The target was the small subunit of molybdopterin converting factor from Cohaesibacter: MNITIQCFGAFRPFGEALLISVSHGATVADLHGLFLKKLKEIDPSFDNPILIDNSRFATETTLLASSTLLEEGMQLAVIPPVSGG

The starting binder was a nanobody: EVQLVESGGGLVQPGGSLRLSCAASGRTSSIFTMAWFRQAPGQEREFVAGIILEYGFTLYADSVRGRFTNSRDNSKNTLYLQMNSLRAEDTAVYYCAAIGENNEESDNLLKLVDYWGQGTLVTVSS

The two are predicted to dock like this:
Amino acid sequence: MNITIQCFGAFRPFGEALLISVSHGATVADLHGLFLKKLKEIDPSFDNPILIDNSRFATETTLLASSTLLEEGMQLAVIPPVSGG
Amino acid sequence: EVQLVESGGGLVQPGGSLRLSCAASGRTSSIFTMAWFRQAPGQEREFVAGIILEYGFTLYADSVRGRFTNSRDNSKNTLYLQMNSLRAEDTAVYYCAAIGENNEESDNLLKLVDYWGQGTLVTVSS
Repeated sequence: MNITIQCFGAFRPFGEALLISVSHGATVADLHGLFLKKLKEIDPSFDNPILIDNSRFATETTLLASSTLLEEGMQLAVIPPVSGG
Repeated sequence: EVQLVESGGGLVQPGGSLRLSCAASGRTSSIFTMAWFRQAPGQEREFVAGIILEYGFTLYADSVRGRFTNSRDNSKNTLYLQMNSLRAEDTAVYYCAAIGENNEESDNLLKLVDYWGQGTLVTVSS
């Protein structure tokens, strides 16, 4: 199944939005590794998995918990941490 | 510590408009998200609208999407809620809320709120 992730901040150079294929039953936690893989496909020199791990994923109505199941066609945003943390 | 002060509530007829304001002061650099919640008599507080401050990413409850608009001034310390096409069910005390960067994870925004304002009453009645 496919989901779309809108990119902000440090992720913006990879594109405005990225399409990620995920397995049935995948969670937001699983998305961390898949998103890292996608970024490395675009820029093989990317080497900051901690940035992804410290980022929040959101929909148009809420911030998502890591345990939240991903659904076909979800529109997500990835929000990197703000400065000062 | 963060202090939040709401204003702009009042009585309005159905179909009317109001604009609420929330002024934030104190350690405002620690705020990740500012939001509006509302509480009608006998109900729990419910999420209305929010904005992730760094990137201007807006969130809306489905019940208000298309009718309410979040915005903020250039100082980043004042949040506005423009409420259009008001209905009787929008009657509630509206609270400004701030969500800081913390390690708690929840898809229930109410559980993430660190600071609350005092509330401002909005009454939609003919």

The site spanned the target's strand and loop residues from R56 to S66, together with F8, G9 and the stretch from A77 to V82. The binder's CDR1 and CDR2 covered hydrophobic groups such as target F8 and I79, its framework held target E60, and CDR3 reached target T62, S66 and V82. Residues are numbered sequentially along each chain, not by an antibody scheme. All structures and binding effects here are predictions and may be mistaken.

## Variant 1: positions 52 and 105

The binder mutations I52->M and E105->M changed a residue resting on target I79 and another hydrogen bonded to target S66. The modelled interface deteriorated sharply, and no reliable binding pose emerged. Methionine cannot reproduce glutamate's hydrogen bonds, although either mutation could have been responsible.

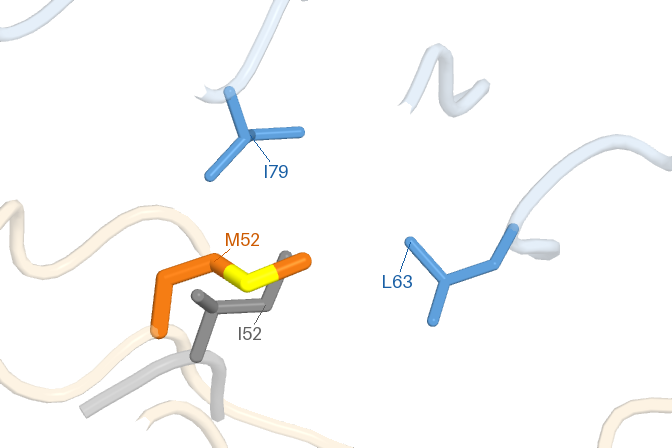
I52->M near target L63 and I79, with the old side chain gray, the new one orange and target residues blue. These views use one predicted model apiece and draw its polar contacts as dashes; a bond that most other predictions lack is treated as absent in the text.

## Variant 2: CDR2 and CDR3

This variant combined I52->L, Y55->N, D107->P and L109->T. Binder I52 touched target I79, Y55 covered target F8, G9, I79 and P80, D107's backbone bonded to target T62, and L109 lay against target T62 and L63. The modelled interface deteriorated greatly, leaving the pose uncertain. Two hydrophobic contacts had become smaller and more polar, and proline lacks a backbone NH, so several causes were plausible.

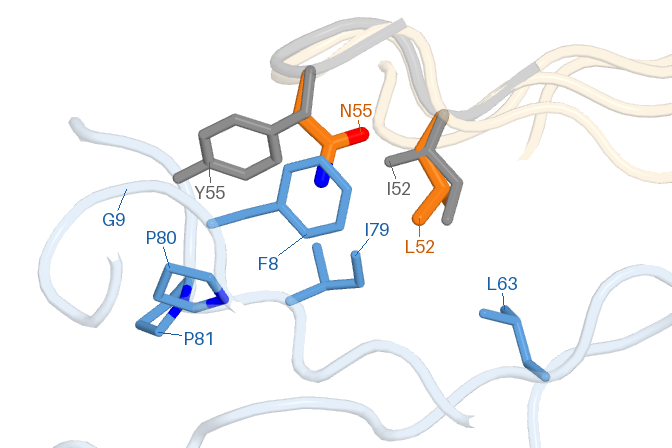
Y55->N and I52->L, laid onto the earlier pose, near target F8, G9, I79 and P80.

## Variant 3: positions 106 and 112

S106->G and L112->I altered binder residues that only grazed target L63 and, for S106, A65. A large deterioration of the modelled interface followed, with no dependable pose. Such faint contacts did not explain it; perhaps the shape of CDR3 was disturbed.

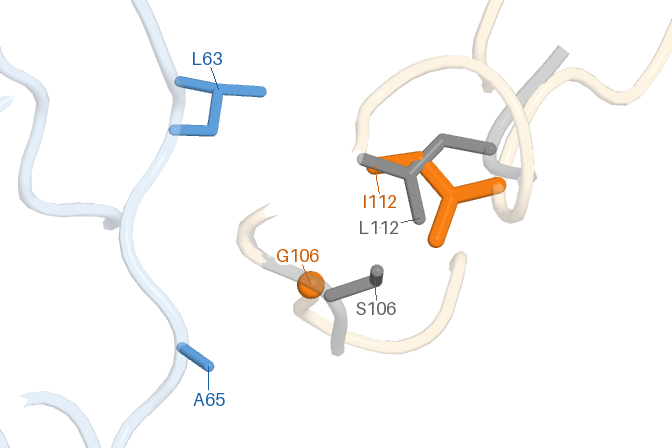
S106->G and L112->I beside target L63 and A65.

## Variant 4: two glutamates

E54->R and E101->F replaced binder residues lying against target V82, with E101 also bonding to its backbone. The modelled interface deteriorated, and the binder could not be placed with confidence. Reversing a charge or substituting a bulky ring for a polar group may have been the cause.

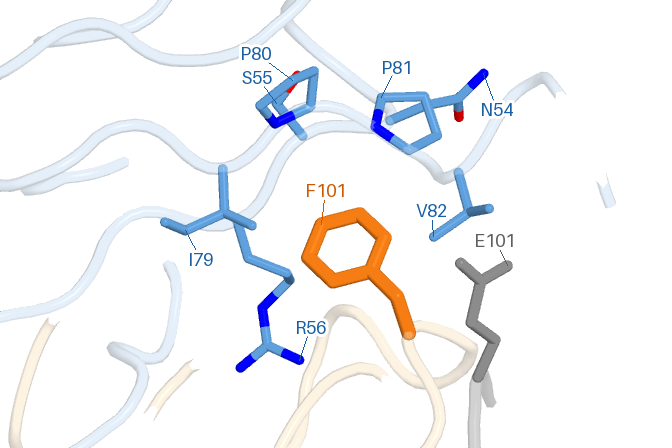
E101->F near target R56, P81 and V82.

## Variant 5: two aromatics

F32->Y was paired with Y55->N. Binder F32 nestled against target R56, L63 and I79, while Y55 covered the patch around target F8. The modelled interface deteriorated severely, and no convincing pose remained. A hydroxyl may fit poorly among F32's neighbours, and asparagine offers much less packing surface than tyrosine.

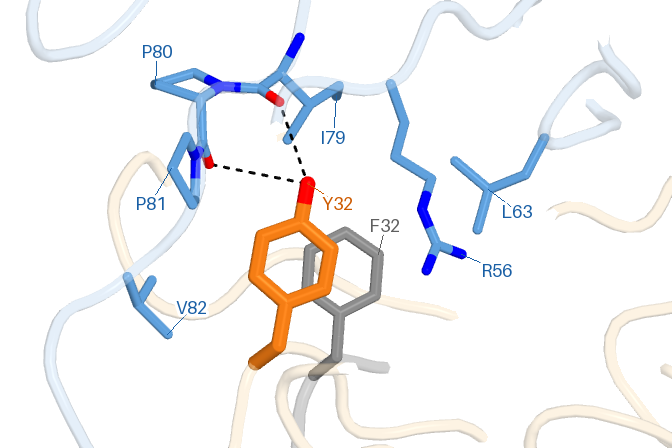
F32->Y among target R56, L63 and I79.

## Variant 6: positions 57 and 105

F57->Y added a hydroxyl to a binder ring touching target F8, T59 and A77, and E105->D shortened the acid bonded to target S66. The modelled interface improved, making this the best design so far.

Y57 kept the ring's contacts, reached target I79 and bonded to the backbone of target T59. D105 kept both bonds to target S66 and settled against it and A65. Binder D107 gained packing on target L64 and A65, while E101 lost its packing on target V82. Both mutations probably refined the fit by preserving existing chemistry, though their contributions could not be separated.

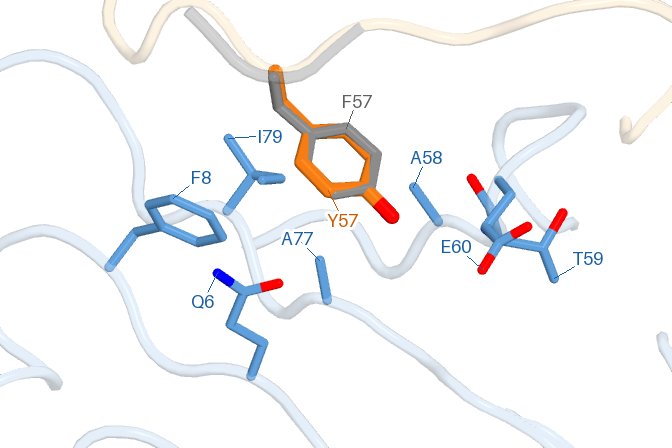
F57->Y near target F8, T59, A77 and I79.

## Variant 7: positions 107 and 112

D107->F and L112->I came next. Binder D107 lay against target L64 and A65 and bonded to T62 through its backbone; L112 scarcely reached target L63. The modelled interface deteriorated heavily, without a trustworthy pose. The ring may have crowded the loop, but L112->I had also appeared in variant 3 and remained a suspect.

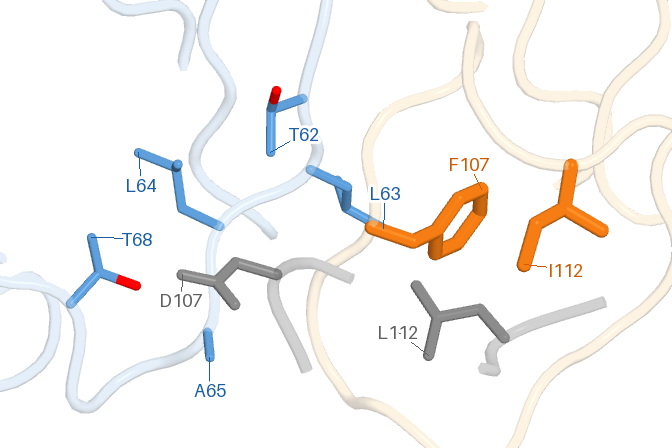
D107->F and L112->I near target T62, L63, L64 and A65.

## Variant 8: positions 105 and 106

D105->V and S106->M changed the binder's hydrogen bond partner for target S66 and a neighbour that brushed target L63 to A65. Here the modelled interface deteriorated greatly, and the pose was unresolved. Like methionine earlier, valine at 105 probably left target S66 without its polar partner.

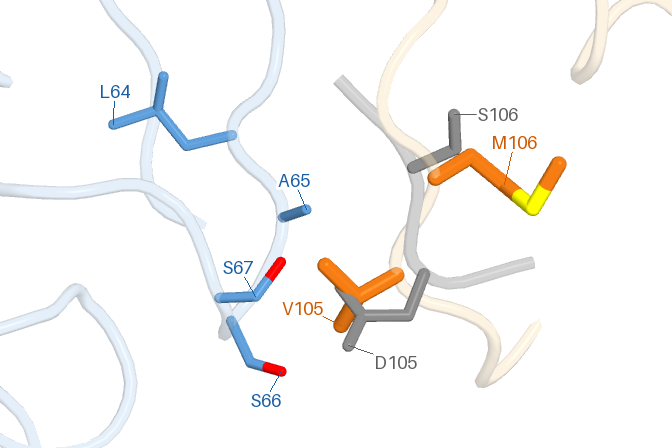
D105->V and S106->M, laid onto the earlier pose, beside target A65 and S66.

## Variant 9: two aspartates

D105->F and D107->I replaced the binder acids lying along target T62 and L64 to S66. The result was a steep deterioration of the modelled interface, with no credible pose. Despite the nearby leucine and alanine, this part of the target seemed to suit polar side chains.

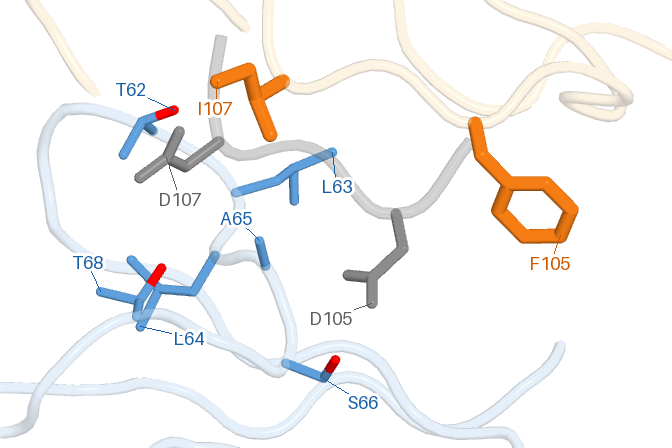
D105->F and D107->I, laid onto the earlier pose, along target T62 to S66.

## Variant 10: positions 33 and 103

T33->V and N103->L changed binder residues with no consistent target contact. The modelled interface improved, and this became the best design so far.

V33 still made no steady contact, but L103 packed against target R56, whose long side chain offers hydrocarbon surface. The backbones of binder E104 and S106 also bonded to that arginine, and binder R65 gained packing on target E60. CDR3 may have seated better, though V33 could have helped indirectly.

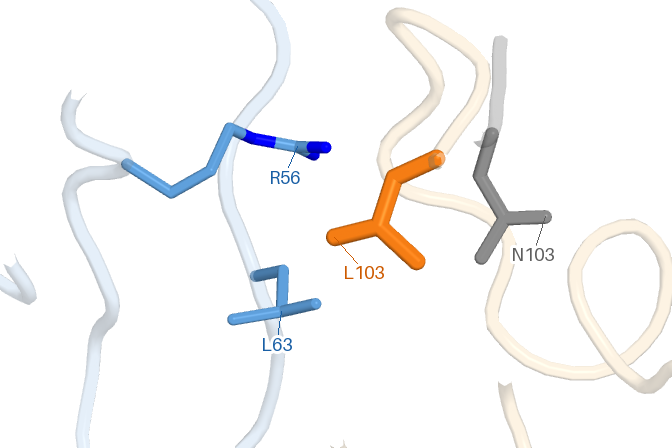
N103->L near target R56 and L63.

## Variant 11: CDR2 and the start of CDR3

T58->K, G100->T, N102->Q and E104->A were made together. Binder T58 grazed target E60, G100 and N102 had no steady contacts, and E104's backbone bonded to target R56. The modelled interface improved, and all four were carried into the best design so far.

Q102 bonded to the backbones of target I79, P80 and V82 and, through its own backbone, to target R56. Glutamine's extra reach was a plausible explanation, though not isolated. A104 kept the backbone bond, while K58 and T100 added no firm contacts. Binder L103 shifted from target R56 to N54, and Y57's bond moved from target T59 to E60.

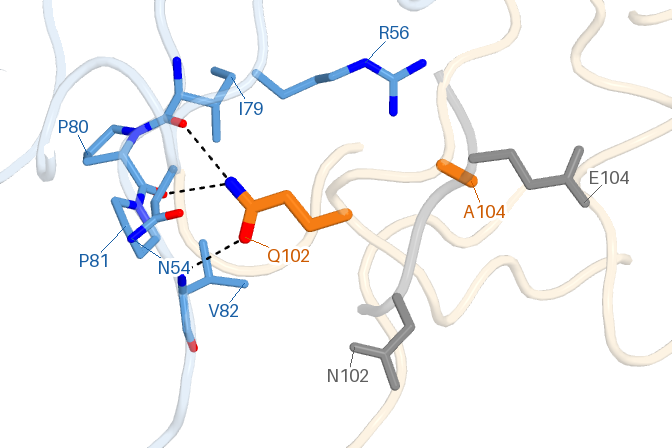
N102->Q and E104->A, with the old binder laid onto the new pose, near target R56, I79, P80 and V82.

## Variant 12: positions 53 and 101

L53->V changed a binder residue without steady contacts, and E101->N one that by now only skimmed target R56. The modelled interface was essentially unchanged, so neither was kept. The new residues stayed equally peripheral, which probably explained the tolerance.

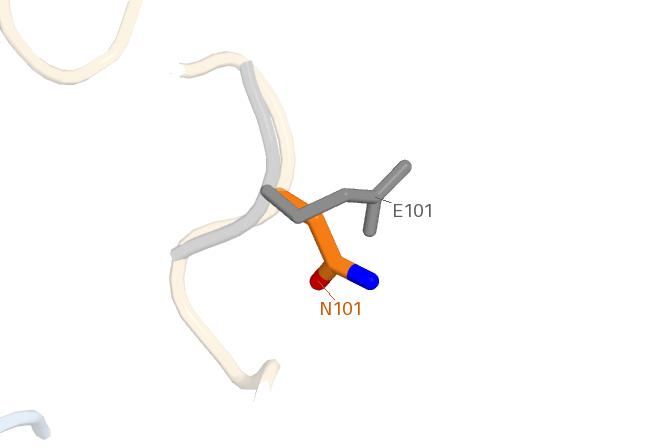
E101->N, with no target residue close enough to be drawn.

## Variant 13: positions 32 and 103

F32->K was combined with L103->I. Binder F32 sat against target L63, I79 and V82, and L103 against target N54. The modelled interface deteriorated substantially. Of those partners K32 kept only V82, I103 moved to target R56, and binder Q102 lost its bonds to target R56 and I79. A charged chain probably filled the hydrophobic space poorly.

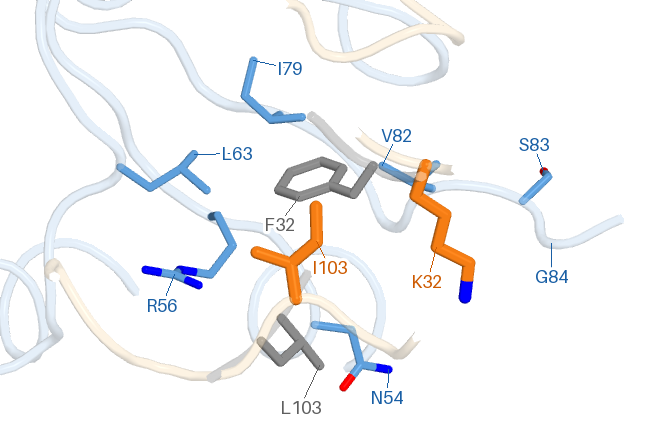
F32->K and L103->I near target N54, R56, L63, I79 and V82.

## Variant 14: positions 57 and 107

Y57->E and D107->S altered the binder's ring on target F8, T59 and A77 and its aspartate beside target L64 and A65. The modelled interface deteriorated drastically, and no pose was secure. Glutamate removed the aromatic packing and brought negative charge near target E60, either of which could have hurt.

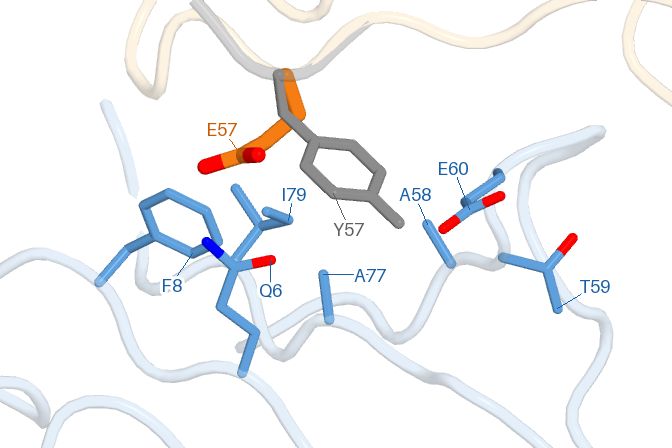
Y57->E, laid onto the earlier pose, near target F8, T59, E60 and A77.

## Variant 15: positions 57 and 109

Y57->I replaced the same ring, and L109->V shortened the binder side chain on target T62 and L63. A large deterioration appeared in the modelled interface. I57 touched only target F8, V109 had no steady contact, and the backbone bonds from binder S106 and D107 disappeared. Both replacements were hydrophobic but apparently too short.

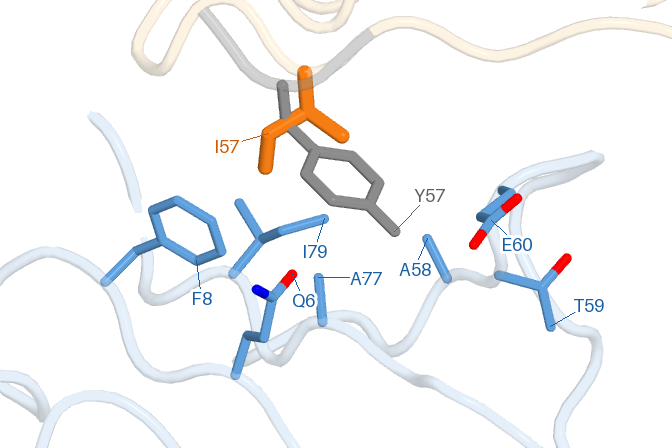
Y57->I near target F8, T59 and A77.

## Variant 16: positions 101 and 111

E101->N returned with K111->A. Binder E101 just brushed target R56, and K111 had no consistent contact. The modelled interface held about level, and neither was retained. Binder D107 lost its bond to target T62, but both mutated positions stayed marginal, suggesting that their charges mattered little.

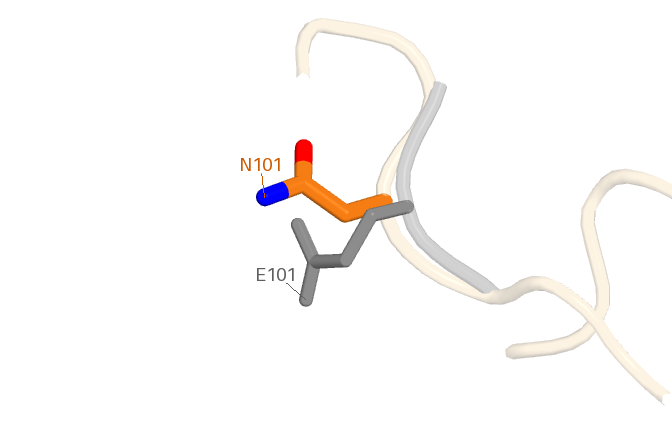
E101->N, too far from the target for any of its residues to be drawn.

## Variant 17: positions 52 and 59

I52->V trimmed the binder's contact with target I79, and L59->Q changed a residue lying across target E60, T61 and T62. The modelled interface stayed much the same, and the pair was not adopted. Q59 bonded to the backbones of target T59 and T62, but V52 only grazed target I79 and binder R65 lost some contacts with target E60. Gains and losses may have cancelled.

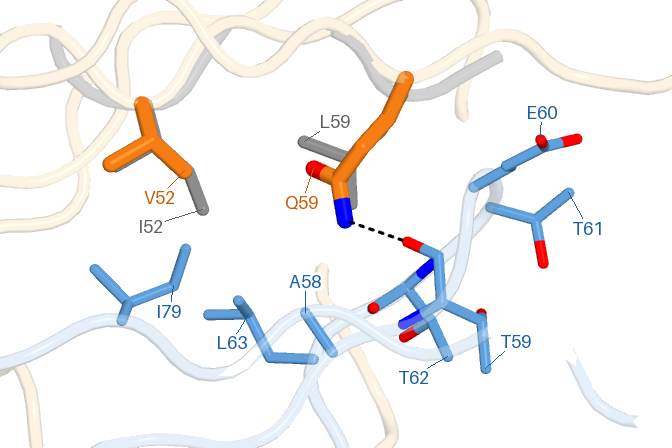
L59->Q and I52->V near target T59, E60, T62 and I79.

## The resulting design

Variant 11 was the best overall, with a confidently modelled interface far better than the starting one. It carried T33->V, F57->Y, T58->K, G100->T, N102->Q, N103->L, E104->A and E105->D.

Its sequence was: EVQLVESGGGLVQPGGSLRLSCAASGRTSSIFVMAWFRQAPGQEREFVAGIILEYGYKLYADSVRGRFTNSRDNSKNTLYLQMNSLRAEDTAVYYCAAITEQLADSDNLLKLVDYWGQGTLVTVSS

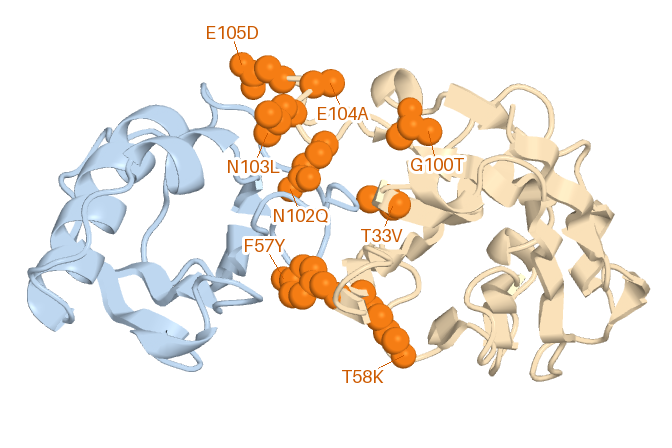
The whole complex, with the target pale blue, the binder pale orange and side chains differing from the start as orange spheres.

For this target, the predictions favor binder aromatics over the hydrophobic patch around F8, L63 and I79: phenylalanine at 32 and tyrosines at 55 and 57, supported by I52 and L109. Around them they favor polar anchors, with binder Y60 and R65 on target E60, Q102 reaching the target backbone from I79 to V82, and D105 on target S66. They also favor a CDR3 that retains L103 and D107 and offers backbone bonds to target R56.

Binder positions 53, 59, 101 and 111 look more tolerant. The predictions argue against charges at 32 or 57, smaller residues at 55 or 109, hydrophobic residues at 105, and replacing S106, D107 or L112. Since mutations always came in groups, these preferences remain inferences.